The surface that this binder covered on its target, an Imm42 family immunity protein from Flavobacterium, was made mostly of loops and helices and mixed aromatic side chains with polar and charged ones. The binder was a helical minibinder of 72 residues.

Target sequence: MEIDDQTVEYIGENDGFFIRYLLIKNDPNFAFCHLFLNGQIIGDQNEACYLVTWLSSMRNVKERIADNSKLLYHREFFNRNDQELFELILKSNELKNDFNIESDYLPVLENEVWNNCHISIDETTDAYLIMMLEIDDKIKFLWKGWRQPCAIDKISRLYSVVIDKKVIIETIEKVLSKLQPSNN

Starting binder: MSFREKLDALHTVKLYARIAAKMRKEGYSREDALEIAKEEVGEEAYELLMKALSLGNPMIKRDYRDLVEAIR

Predicted starting complex, target first:
């Protein structure tokens, strides 16, 4: 697919959290939309996204941060490193964990922790396991690849970035304003 | 449901909605678009999605409401 560079747009002034999108001619319900966390693309740059799904997920992320940020915090998050935080959230899923958990000493938290912190954007990002949580009135994102088609070395590596809530909210509001279709 | 099955159902609801929306754009009725989407995601994946909905998975239930039920 040949993409017109004139329509590539970047939203967000923070290198840790920004959005790149490219509209598709004659297909207004689809676009190449990608979140970047700490300079890394979250998703598959070669796959178009269904905008309804992608925008709905971004709105949900914004709403959780803006309106329900206390649900992104747990007292057990205090003074933990990234690996411990990731495993705490992962272990709070009450059903069997298929992942190799390295921190057996960590408590098993209530399942609401998983539901509150786990992020699912669209099908193009589902090779990544993505979480957000509140640390010191900011948002920490944690992610790793867990299946193909992500790079094999990313399956074993945990990534993180800490971003001000205002940066996230304003960036998402801008992209929603530009891409949200008119509702009837 | 296992953890992996829950993640697979989350993937499936989005793919199902994407396919149905694309078929609607191509002129299929809503009913036919959904049937095509079911066939394309496959019976096993569709049954996992329906199981997750029946068990009340909050993320899948929200996505089904917002993405599938919203298709005109």

All structures and outcomes were computed, not measured, with each effect judged by comparing predicted interfaces. Each design was made from the parent sequence, meaning the best so far, and compared with it.

## Design 1: positions 11 and 62

The mutations were H to D at position 11 and R to H at position 62. The starting binder could not be placed reliably on the target, so the old contacts were unknown. By the model, the design was less likely to bind and was dropped. Its own placement was also uncertain, leaving the result unexplained.

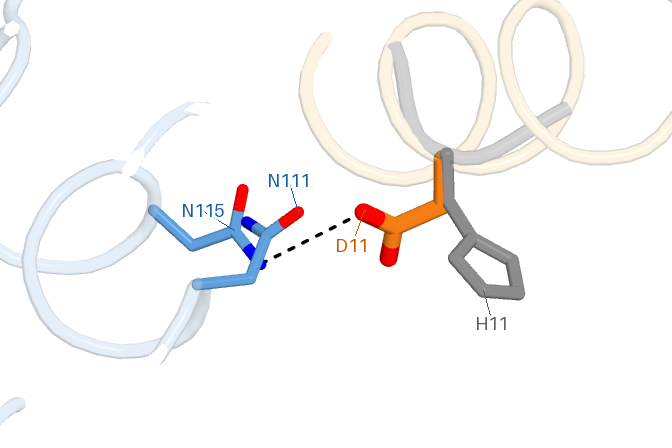
H to D at position 11, with the old binder laid onto the new pose, the old side chain gray, the new one orange, and target N111 and N115 blue. These views use one predicted model apiece and draw its polar contacts as dashes; the text goes by what most predictions agree on, which may be fewer bonds.

## Design 2: position 18

R to Q at position 18 changed a helix 1 residue whose partners were likewise unknown. The model found this design less likely to bind, and the parent sequence stayed. A positive charge was gone, but no dependable complex showed whether that mattered.

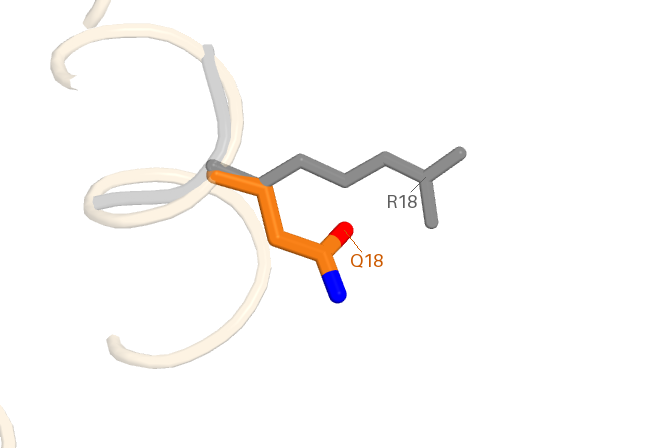
R to Q at position 18, with the old binder laid onto the new pose and no target residue near enough to draw.

## Design 3: position 59

M to E at position 59 fell in helix 4, where the methionine had no assignable contacts. This design was more likely to bind, by the model, and became the parent sequence. The binder now took a defined position, with its E59 hydrogen bonded to target W114 and H118. A carboxylate can accept hydrogen bonds from ring NH groups far better than methionine can, which may have anchored the helix.

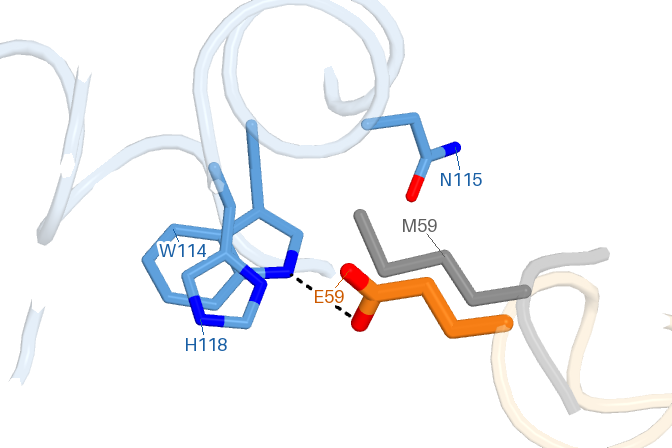
M to E at position 59, with target W114, N115 and H118.

## Design 4: position 4

The mutation was R to E at position 4, in helix 1. The arginine had lain against target D98, F99 and W146, forming a salt bridge with D98. Predicted binding became far less likely, and the mutation was discarded. The binder no longer settled in one place, plausibly because attraction to target D98 had turned into repulsion.

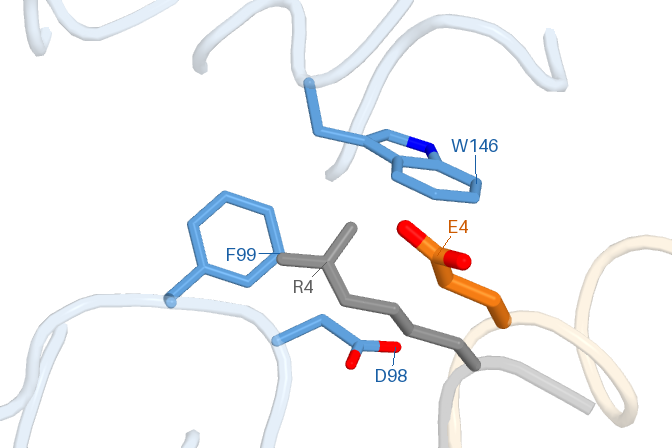
R to E at position 4, with target D98, F99 and W146.

## Design 5: positions 2 and 18

S to T at position 2 came with R to S at position 18. Binder S2, in a loop, had grazed target L95, K96 and D98. Binder R18 had rested against target F30, Y50 and E123, formed salt bridges with E47 and E123, and hydrogen bonded to the A48 backbone. The model rated the pair far less likely to bind, so neither was kept. No new contacts could be trusted. Serine's lack of reach and charge was a plausible cause, though the mutations were not separated.

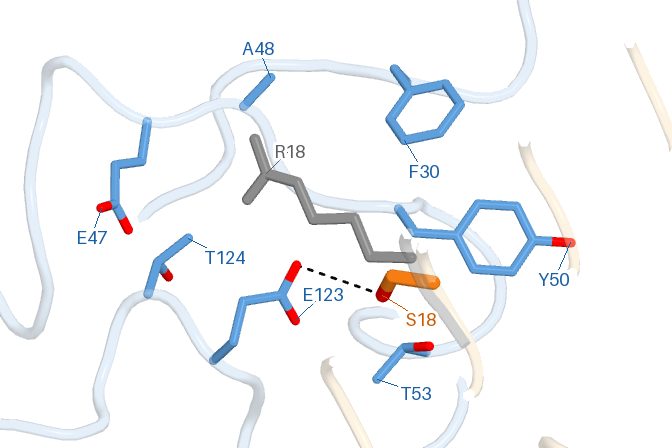
R to S at position 18, with target residues including F30, E47, Y50 and E123.

## Design 6: positions 18 and 25

This design combined R to P at position 18 with K to R at position 25. Binder R18 had made the contacts just described, and K25, further along helix 1, a salt bridge with target D27. It came out far less likely to bind in the model and was set aside. The complex was poorly defined. Proline may have both removed the arginine's bonds and disrupted the helix, but position 25 could also have contributed.

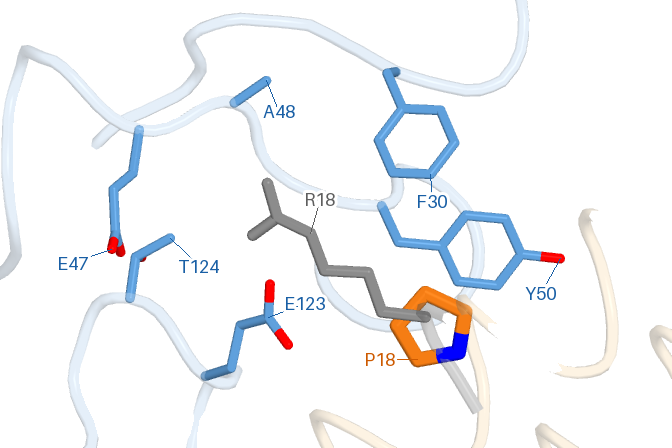
R to P at position 18, with target residues including F30, A48, Y50 and E123.

## Design 7: positions 10 and 67

The mutations were L to A at position 10 and L to M at position 67. Binder L10, in helix 1, had brushed target H118, S120 and D126, while binder L67, in helix 4, had leaned on target T53. Binding was less likely, by the model, and the parent sequence stood. Without a reliable placement, the loss could not be traced to either mutation.

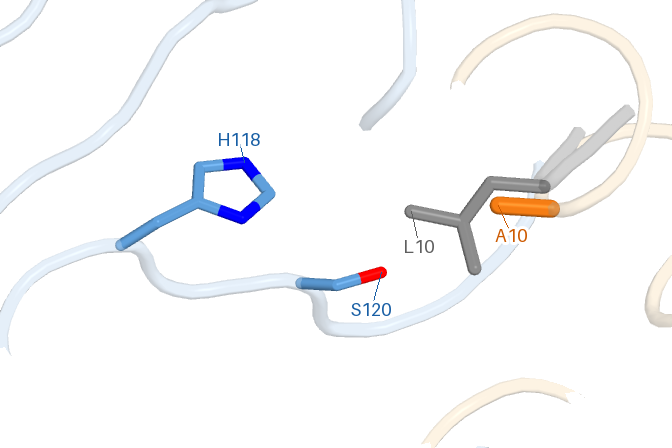
L to A at position 10, with target H118 and S120.

## Design 8: position 62

R to E at position 62 reversed the charge of a helix 4 residue with no consistent target partner. The model judged the design far less likely to bind, and it was dropped. Its docking became uncertain, which the contacts did not explain.

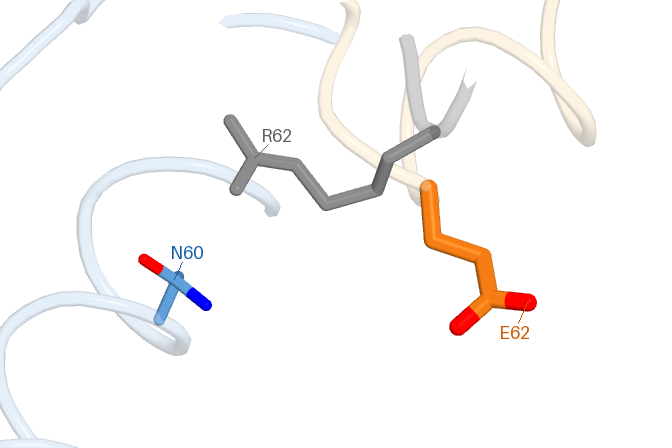
R to E at position 62, with the variant laid onto the earlier pose near target N60.

## Design 9: position 4

R to A at position 4 shortened the side chain that had paired with target D98 and touched F99 and W146. The result, far less likely to bind by the model, was not kept. No clear binding mode remained. Since alanine brings no repelling charge, losing the arginine's own contacts was probably enough to do the damage.

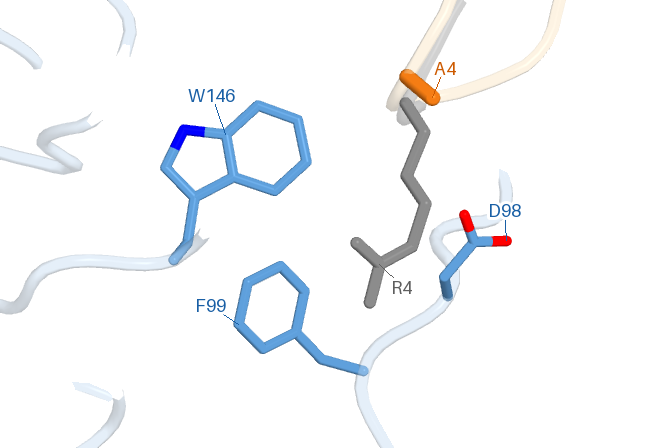
R to A at position 4, with target D98, F99 and W146.

## Design 10: positions 3 and 62

F to Q at position 3 was paired with R to A at position 62. Binder F3, in helix 1, had nestled among target L90, N93, N97, F99 and W114, its backbone hydrogen bonded to that of K96. Binder R62 had no regular partner. By the model, binding was far less likely, and both mutations were discarded. The binder's position became unclear. Polar glutamine probably suited the largely hydrophobic pocket poorly, but position 62 had already proved sensitive alone.

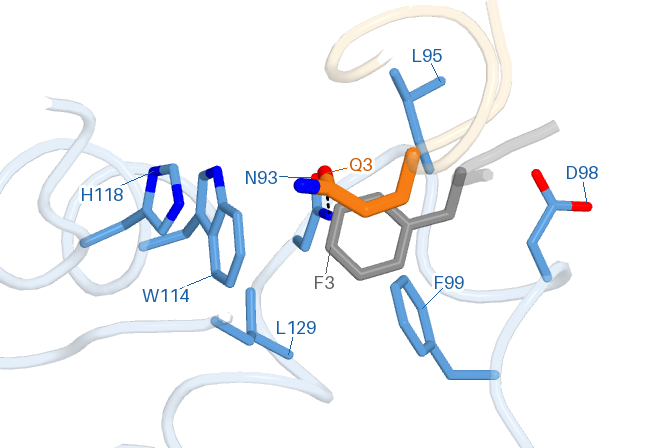
F to Q at position 3, with target residues including N93, L95, F99, W114 and L129.

## Design 11: positions 25 and 38

The mutations were K to Q at position 25 and K to I at position 38. Binder K25 had formed a salt bridge with target D27, whereas binder K38, in helix 2, had no lasting target contact. The model made this design far more likely to bind, and it became the parent sequence.

Binder Q25 hydrogen bonded to target D27 and N29, binder K22 took up a salt bridge with target D27, and binder K14 reached target T53. An amide both donates and accepts hydrogen bonds, which may have suited this polar loop, although the share owed to position 38 was unknown.

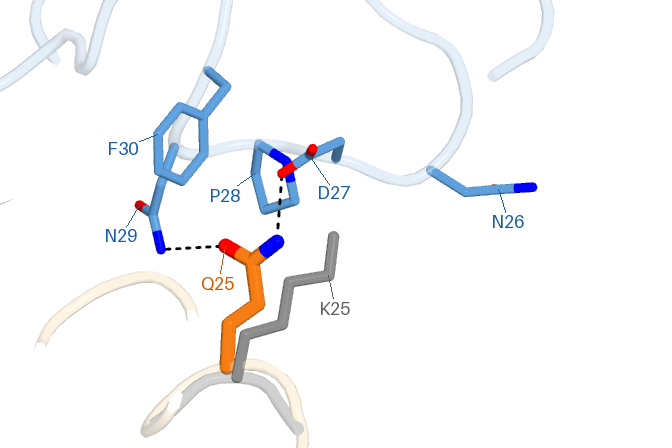
K to Q at position 25, with target N26, D27, P28, N29 and F30.

## Design 12: positions 11 and 25

H to R at position 11 accompanied Q to S at position 25. Binder H11, in helix 1, had sat against target E123 and D126 and hydrogen bonded to the latter, while binder Q25 had bridged target D27 and N29. Far less likely to bind according to the model, the design was dropped. Its contacts could not be resolved. Serine may have been too short for the bridge, or arginine may have fitted poorly despite the nearby acids.

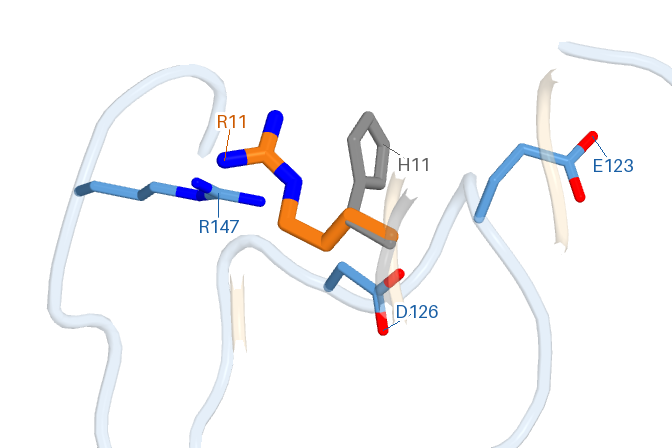
H to R at position 11, with the variant laid onto the earlier pose beside target E123, D126 and R147.

## Design 13: positions 2 and 18

This design carried S to H at position 2 and R to M at position 18. Binder S2 had hydrogen bonded to target D98. Binder R18 had lain against target F30 and Y50 while bonding to E123 and the A48 backbone. Modelled binding was far less likely, so the parent sequence remained. No trustworthy complex emerged. Methionine offers length without arginine's polar tip, a possible cause alongside the change at position 2.

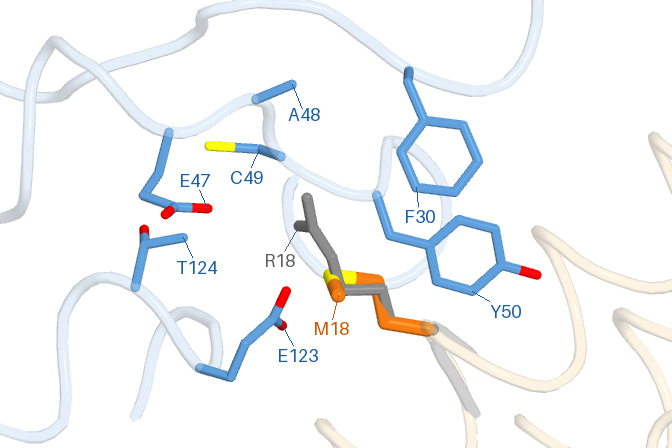
R to M at position 18, with the variant laid onto the earlier pose among target residues including F30, A48, Y50 and E123.

## Design 14: position 18

R to I at position 18 alone replaced the arginine that had engaged target F30, A48, Y50 and E123. The design was far less likely to bind, by the model, and was discarded. It lacked a settled position. Every replacement tried here removed the charged guanidinium group, suggesting that hydrophobic contact could not substitute for its bonds.

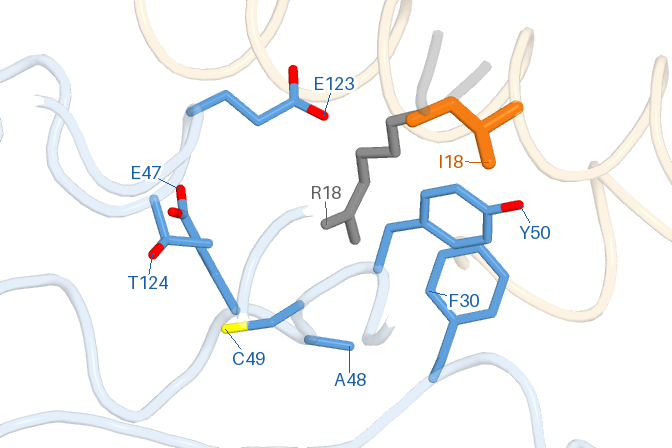
R to I at position 18, with target residues including F30, A48, Y50 and E123.

## Design 15: positions 15 and 67

The mutations were L to S at position 15 and L to S at position 67. Binder L15, in helix 1, had only skimmed target E123, and binder L67 had rested on target V52 and T53. The model found the design far more likely to bind, and both were kept.

Binder S15 hydrogen bonded to target E123, and binder S67 to target T53. Binder K14, E59 and R62 gained packing against target D126, H118 and N60, respectively. Meanwhile, binder F3 lost its backbone bond to target K96, and binder R4 lost a backbone hydrogen bond to target D98 and its contact with F99. Small hydroxyl side chains probably matched these polar partners better than leucine and let the helices resettle, but neither mutation was tested alone.

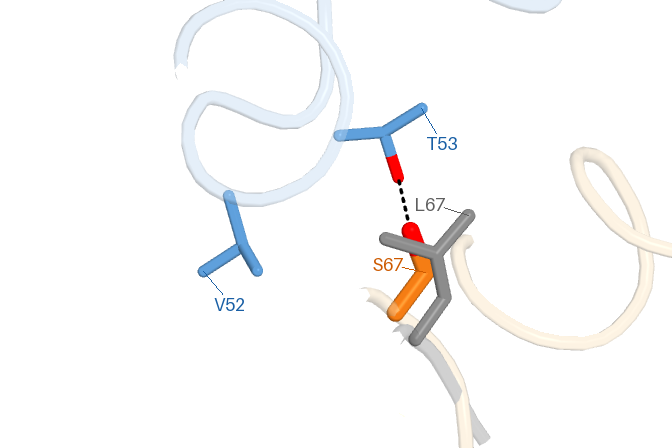
L to S at position 67, with target V52 and T53.

## The resulting binder

Design 15 was the best overall, predicted to be far more likely to bind than the start. It carried L to S at positions 15 and 67, K to Q at position 25, K to I at position 38, and M to E at position 59.

Final sequence: MSFREKLDALHTVKSYARIAAKMRQEGYSREDALEIAIEEVGEEAYELLMKALSLGNPEIKRDYRDSVEAIR

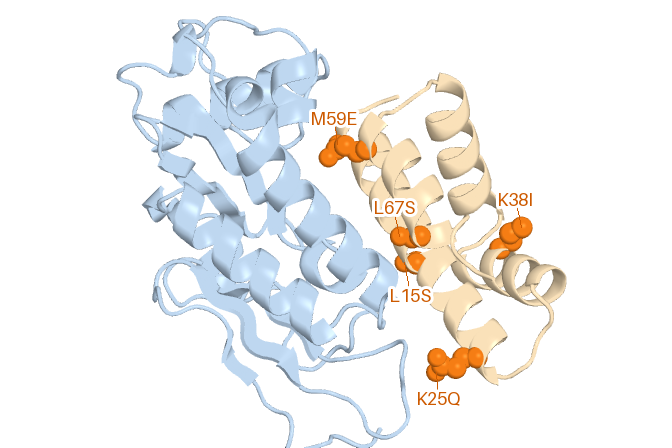
The whole final complex, with the target pale blue, the binder pale orange, and side chains that differ from the start as orange spheres.

## What the predictions favored

Binder helix 1 carried most of the interface. The clearest preferences were arginine at position 4, facing target D98, and arginine at position 18, lying on target F30 and Y50 while pairing with E123. Paired mutations gave less certain support for phenylalanine at position 3, in the pocket around target F99 and W114, and histidine at position 11, beside target D126.

Elsewhere, the predictions favored hydrogen bonding side chains. Glutamate at position 59, facing target W114 and H118, helped on its own. Glutamine at position 25 (introduced with isoleucine at 38) and serines at positions 15 and 67 were favored in combination. The changes to avoid, by the model, were replacing binder R4 or R18 and making position 62 acidic, which was costly even when that residue showed no consistent contact.